Client: My target is an Xcc1710-like domain-containing protein from Pseudomonadota, and I have an 83-residue minibinder for it.

The target sequence is: MDITEDIADAKFMITGYKSDCVLINHEPHHKSVIVSPDTLISPWEVTDISQLSETTLASILDNHPENGLPEIVIMGTGETLILPEPKIIALFAQHQIGLETMNTSAACRTYGILVAEGRKATAAIIF

The starting design is: NSYSAKEYASMADTILFLAKEMFEKKGLSKKYKKSLEKMKDIFRKNGEFTEEVLEELVAAFREFGPEEDSERFRRMLRRLLPQ

Modelled complex:
């Protein structure tokens, strides 16, 4: 399924998804990714939600004066929703970052709409 | 067919999240629960995301949600219509 492509100012766009990959700028990524309008981490080493930690989330949670933190992270957990451990939820709250988990196809769509609306969003897609 | 039902359910999740987020930003509490319940009913009654379904969802949003945001919600939903 293709995602709308009219988001003009983002360097990295989710342009589609399939059961085994996400399309970023029309290129398939079959392993987990972290993507924002200006940053792409592919592959991301997380393959299961139980692997989330301060270390595996460092690329999202590390604050730099020039980069800032995302307003919201949309986490895609596969074909079904899988909730992260309470410590992970607390970690995002501690950094004042919204965390929303959903199945991967919903995550891809939600990320695309938030970016089109100018929101500072990051998608974390786990394969 | 099963592929179509999966995509419909996924799109419904996206739309419900977007509506909920817009309501929460405006501080609307019990009104948004009624609007989301109506949207869930609209999705249950329909099996495809069409222009007609989109307008029903916008009407449900407008009935209980921030009136000034109804056109923004419509624009978001149009991005999800099939080509």
């Amino acid at each position: 399924m293709d995602i709308t492509e009219d988001i003009a100012d983002a360097k990295f766009m989710i342009t589609g998804y399939k059961s085994d990959c996400v399309l970023i700028n029309h290129e398939p990524h079959h392993k987990s990714v972290i993507v924002s309008p200006d940053t792409l981490i592919s592959p991301w080493e997380v393959t299961d939600i139980s692997q989330l930690s301060e270390t595996t989330l460092a690329s999202i949670l590390d604050n730099h004066p020039e980069n800032g933190l995302p307003e919201i992270v949309i986490m895609g957990t596969g074909e079904t929703l899988i909730l992260p451990e309470p410590k992970i939820i607390a970690l995002f709250a501690q950094h004042q970052i919204g965390l929303e988990t959903m199945n991967t196809s919903a995550a891809c769509r939600t990320y695309g709409i938030l970016v089109a609306e100018g929101r500072k969003a990051t998608a974390a897609i786990i394969f | 067919n099963s592929y179509s039902a999966k995509e419909y359910a996924s799109m419904a999740d996206t739309i419900l999240f977007l509506a909920k987020e817009m309501f929460e930003k405006k501080g609307l509490s019990k009104k948004y629960k009624k609007s989301l319940e109506k949207m869930k009913d609209i999705f249950r009654k329909n099996g495809e995301f069409t222009e007609e379904v989109l307008e029903e969802l916008v009407a449900a949003f407008r009935e209980f949600g921030p009136e000034e945001d109804s056109e923004r919600f419509r624009r978001m939903l149009r991005r999800l219509l099939p080509q």

How does the binder sit?

Consultant: All the structures and binding effects here are predictions, not measurements, and may be mistaken. Binder helix 1 does most of the touching. Its F17 lies against target I72, I74, E100, M102 and T110, while its E7 and S10 engage target R109. Binder E21 pairs with target R119 but sits near the target's negative E71. From helix 4, binder M76 and L80 rest on target I113, and R72 and R79 form salt bridges with target E117 and D6.

Client: What happens with F to Y at position 17 and E to A at position 21, both in helix 1?

Consultant: Computed binding is about level, so the starting design remains the running best. The tyrosine hydrogen-bonds to target E71 and R119, while the alanine merely leans on R119. The binder shifts, gaining hydrogen bonds to target R109 but losing links to E79, S105 and A106. Gains and losses may cancel.

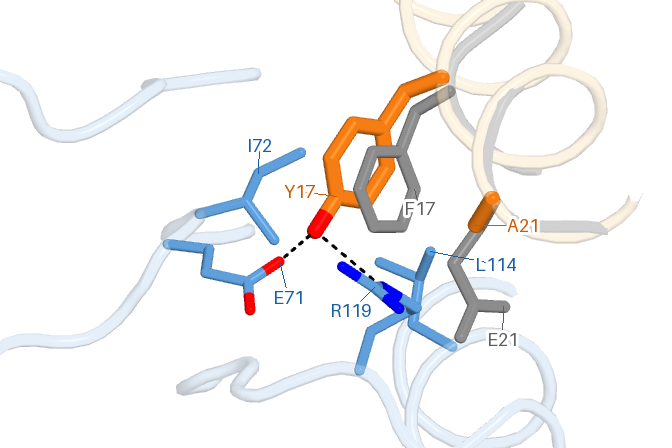
F to Y at position 17 and E to A at position 21 near target E71, I72 and R119, with old side chains gray, new ones orange and target residues blue. Only one of the repeated predictions is pictured each time, with dashes for its possible hydrogen bonds; the text goes by what most predictions agree on, which may be fewer bonds.

Client: And F to W at position 17 with E to V at position 21?

Consultant: This candidate is a poorer predicted binder, with no reliable placement. Tryptophan may be too bulky for the phenylalanine's patch, and valine cannot form a salt bridge with target R119. Either could be responsible.

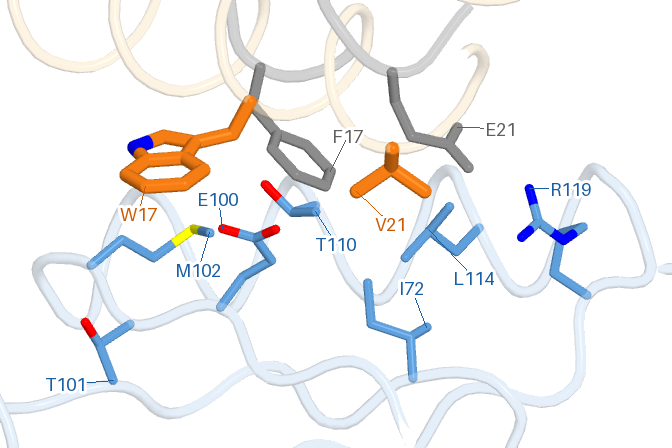
F to W at position 17 and E to V at position 21, with target I72, M102, T110 and R119.

Client: What about L to E at position 18 in helix 1, with M to F at position 76 in helix 4?

Consultant: It comes out far behind in the prediction. Both original side chains lie against target I113. The new arrangement is uncertain, but a charge beside that greasy residue is plausibly costly, and a rigid ring may fit less easily than flexible methionine.

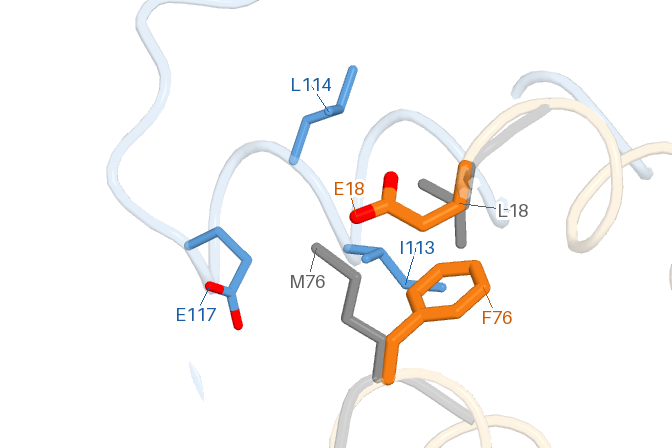
L to E at position 18 and M to F at position 76, overlaid on the earlier pose beside target I113, L114 and E117.

Client: How do S to Q at position 10 and E to Q at position 21 fare?

Consultant: Predicted affinity decreases sharply. The small serine hydrogen-bonds to target S105, R109 and the backbone of A106, where glutamine may lack room. Position 21 also loses the charge that attracts target R119. No dependable pose shows which matters more.

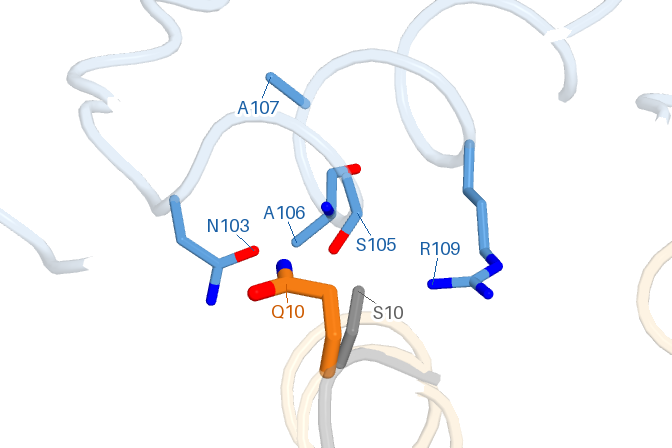
S to Q at position 10, overlaid on the earlier pose near target S105, A106 and R109.

Client: And S to A at position 10, with S to A at position 70 in helix 4?

Consultant: That is less likely to bind, by the model, and its placement is unresolved. Binder S70 has no lasting contact with the target, so I suspect the loss of the hydrogen-bonding hydroxyl at position 10, though the pair does not isolate it.

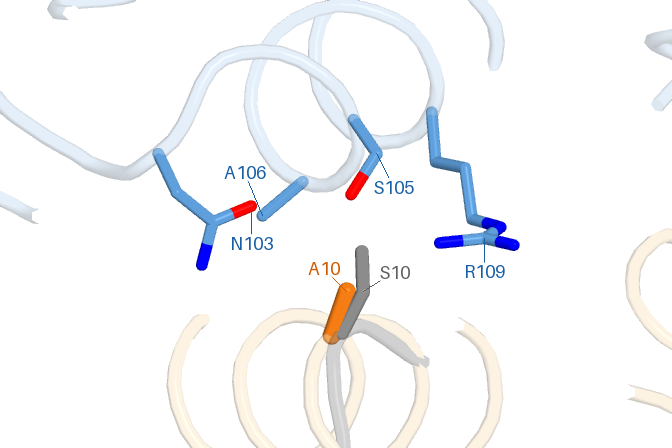
S to A at position 10, overlaid on the earlier pose near target N103, S105, A106 and R109.

Client: What of E to R at position 7 in helix 1 and R to A at position 72 in helix 4?

Consultant: Computed binding goes down steeply. The original residues form salt bridges with target R109 and E117, respectively. The candidate finds no convincing pose, perhaps because it gives up those attractions and brings a positive charge toward R109.

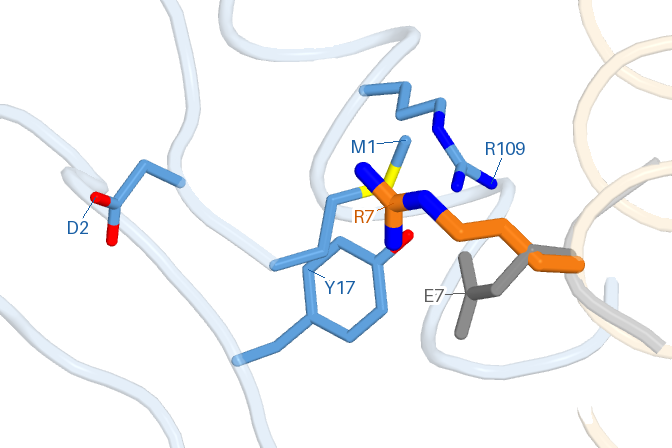
E to R at position 7, overlaid on the earlier pose near target M1, Y17 and R109.

Client: What does E to D at position 21 do?

Consultant: It comes out far ahead in the prediction and becomes the running best. Aspartate keeps the salt bridge with target R119, and the close approach to target E71 disappears. Binder K25 also settles against R119. Being a carbon shorter seems to preserve the attraction while easing repulsion between the acids.

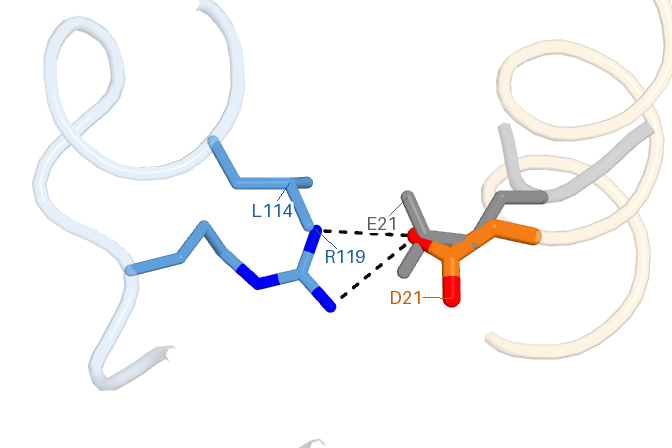
E to D at position 21, with target L114 and R119.

Client: On that background, what about K to R at position 20 in helix 1 and E to K at position 71 in helix 4?

Consultant: Predicted affinity increases, and both replacements carry forward. Arginine pairs with target E100, as lysine does, while binder position 71 has no stable target contact either way. Elsewhere, binder R79 gains contact with target A116, and binder T14 loses its packing against R109. Arginine's broad charged group may suit E100, but the contacts do not clearly explain the gain.

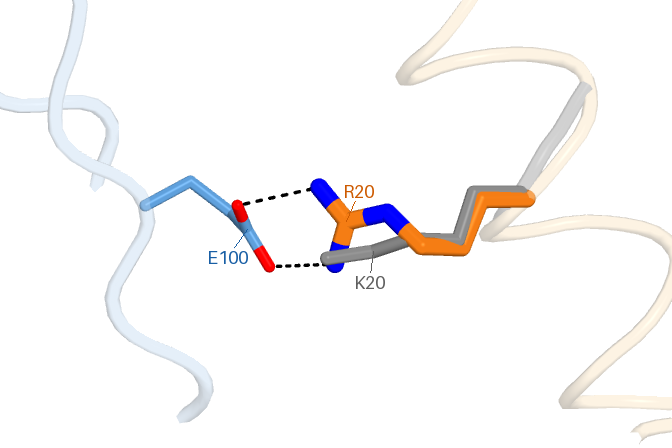
K to R at position 20, with target E100.

Client: And N to S at position 1, in the opening loop, with S to A at position 4 in helix 1?

Consultant: This is a better predicted binder and takes over as the running best. Neither position holds on to the target before or after, yet binder T14 and the backbone of S10 gain contacts with target R109. Alanine favors helices, so an indirect steadying of helix 1 is possible.

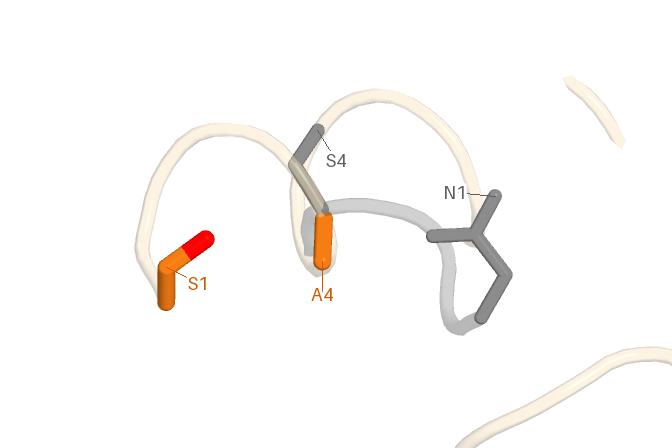
N to S at position 1 and S to A at position 4, with the old binder overlaid on the new pose.

Client: What does E to I at position 7 do?

Consultant: Computed binding goes down. The glutamate forms a salt bridge with target R109 and a hydrogen bond with target Y17, whereas isoleucine only grazes R109. Hydrogen bonds from binder D13 to target N103 and from the S10 backbone to R109 also go. This lone replacement suggests that the site favors an acid over a greasy side chain.

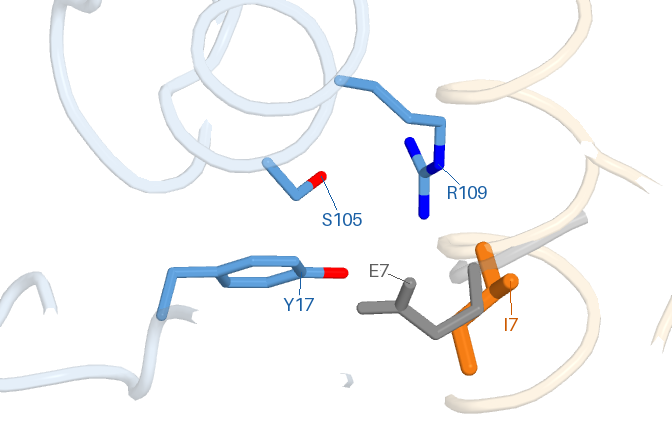
E to I at position 7, with target Y17, S105 and R109.

Client: How about S to Q at position 10 with F to S at position 17?

Consultant: By the model it is much less likely to bind, and no trustworthy pose emerges. Serine can hardly cover the patch around target I72 and M102 as the ring does. Glutamine may again disrupt the close hydrogen bonding at position 10.

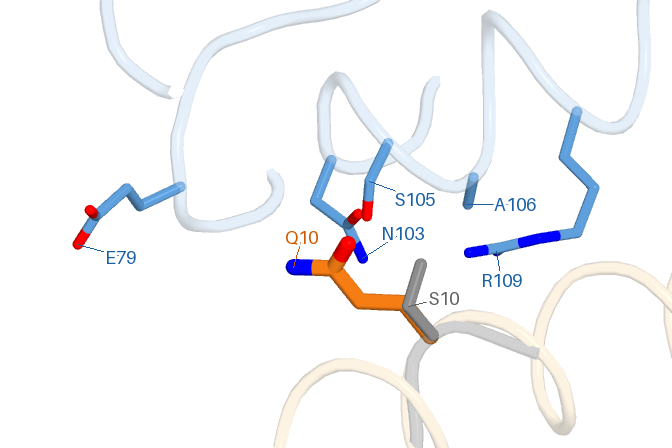
S to Q at position 10, overlaid on the earlier pose near target N103, S105, A106 and R109.

Client: And T to V at position 14 with I to V at position 15, both in helix 1?

Consultant: The pair comes out ahead in the prediction and joins the running best. The threonine hydrogen-bonds to target T110 and the A106 backbone, while the similarly sized valine simply rests against A106. Binder S10 also trades hydrogen bonds to A106 and R109 for packing against A106. A snug nonpolar fit may be worth more here than those bonds, although position 15, which makes no regular target contact, could contribute through the fold.

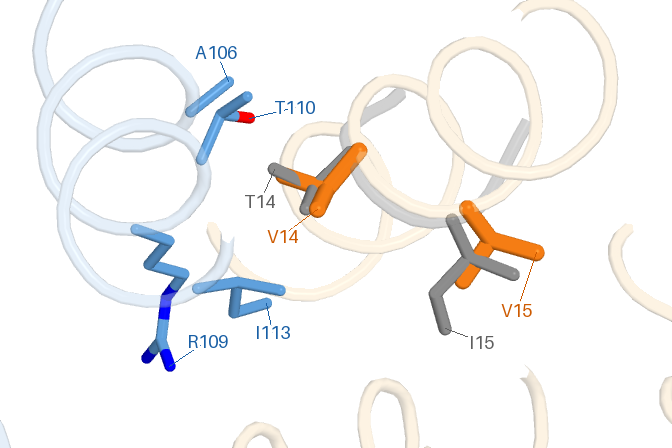
T to V at position 14 and I to V at position 15, with target A106, R109, T110 and I113.

Client: What happens with E to F at position 7 and M to K at position 76?

Consultant: Predicted affinity decreases greatly. Phenylalanine touches target M1 and R109 but lacks the glutamate's salt bridge and hydrogen bonds. Lysine keeps methionine's contacts with target I113 and E117 and adds a salt bridge to E117, but binder R75 loses its own. Binder D21 also ends up near target E71. The new pairing apparently cannot offset all this.

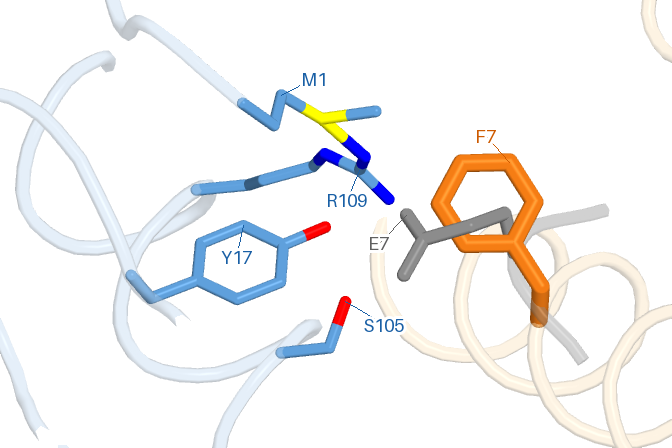
E to F at position 7, with target M1, Y17, S105 and R109.

Client: And F to Q at position 17, with R to Q at position 75 in helix 4?

Consultant: It is a far poorer predicted binder. Position 17 exchanges its broad packing for a hydrogen bond to target R119, and position 75 loses its salt bridge with target E117. The binder shifts, touching target L81 and L83, while its E7 lets go of target Y17, S105 and R109. The ring probably helps hold helix 1 in place.

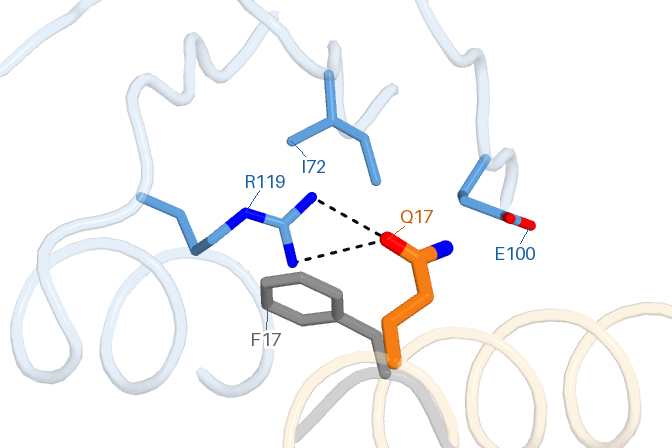
F to Q at position 17 near target I72, E100 and R119, with the old binder overlaid on the new pose.

Client: Within helix 4, what about R to D at position 72 and L to Y at position 80?

Consultant: Computed binding goes down a long way. The arginine only brushes target E117, and aspartate makes no lasting contact. Tyrosine keeps leucine's contact with target I113 and hydrogen-bonds to the R109 backbone, but binder R79 leaves I113 and binder E7 loses target S105. The larger ring may disturb its neighbors, or the acid may be unwelcome near E117.

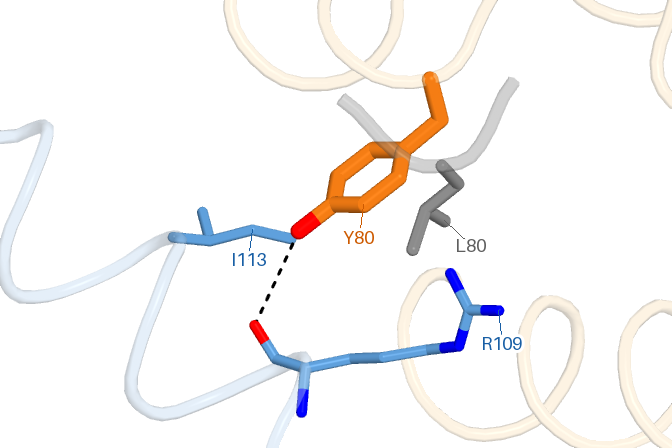
L to Y at position 80, with target R109 and I113.

Client: How do D to W at position 13 and V to F at position 14 fare in helix 1?

Consultant: They come out far behind in the prediction. In the running best, D13 lightly touches target N103 and A106, and V14 sits against A106. The candidate cannot be placed with confidence, but large rings plausibly hold the helix away from this surface.

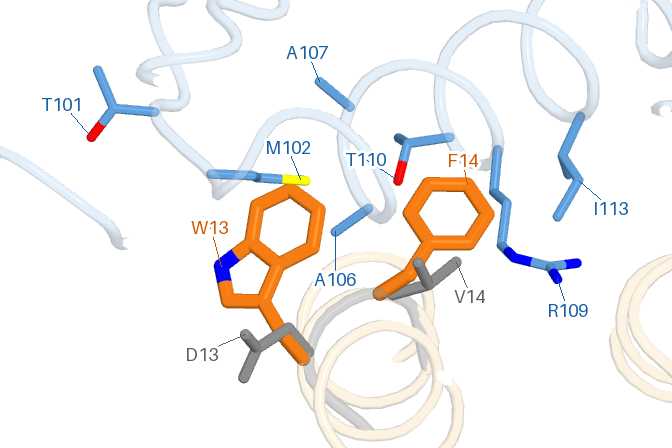
D to W at position 13 and V to F at position 14, overlaid on the earlier pose near target M102, A106, R109 and T110.

Client: And S to I at position 10, with R to K at position 79 in helix 4?

Consultant: Predicted affinity decreases, so the running best stands. Isoleucine lies against target S105 and A106 but cannot make serine's hydrogen bond to N103. Lysine keeps arginine's contacts with target I113 and A116 but loses the salt bridge to D6. Either polar loss could account for it.

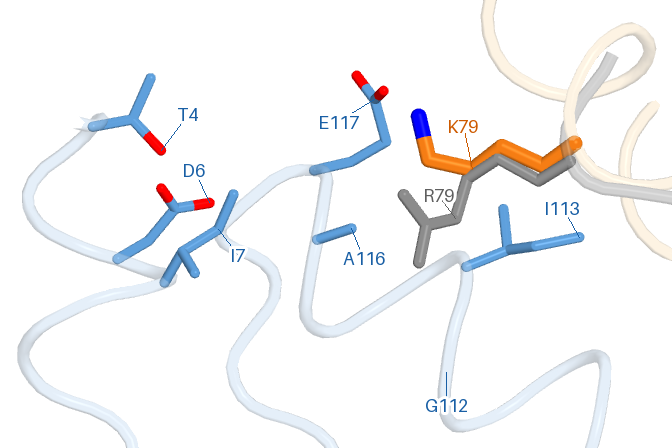
R to K at position 79, with target D6, I113 and A116.

Client: Which design is best overall?

Consultant: The candidate that adds valines at positions 14 and 15 to the retained S1, A4, R20, D21 and K71. It is a far better predicted binder than the start, with a confidently modelled interface.

Its sequence is: SSYAAKEYASMADVVLFLARDMFEKKGLSKKYKKSLEKMKDIFRKNGEFTEEVLEELVAAFREFGPEEDSKRFRRMLRRLLPQ

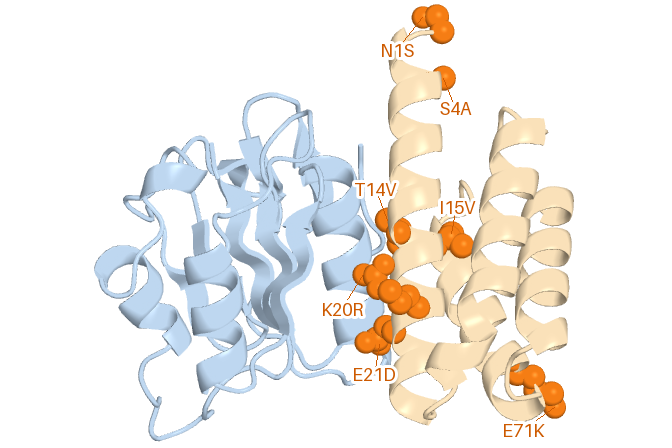
The whole final complex, with the target pale blue, the binder pale orange and side chains that differ from the start as orange spheres.

Client: So what does this target want from a binder?

Consultant: The predictions favor a nonpolar center, with binder F17 on the patch around target I72 and M102, a compact V14 against target A106, and L18, M76 and L80 around target I113. Beside it they favor a small hydrogen-bonding serine at position 10.

Around that center they favor matched charges. The clearest cases, each isolated by a single replacement, are glutamate at binder position 7 for target R109 and the shorter aspartate at position 21 for target R119. Binder K6, R20, K25, R75 and R79 face the target's acidic E79, E100, E71, E117 and D6, respectively.

They disfavor giving up the acid at position 7. Less certainly, since these replacements come in pairs, they also disfavor extra bulk at positions 10, 13, 14 and 80, a charge at 18 or 76, and exchanging the phenylalanine at 17 for tryptophan or a smaller polar side chain.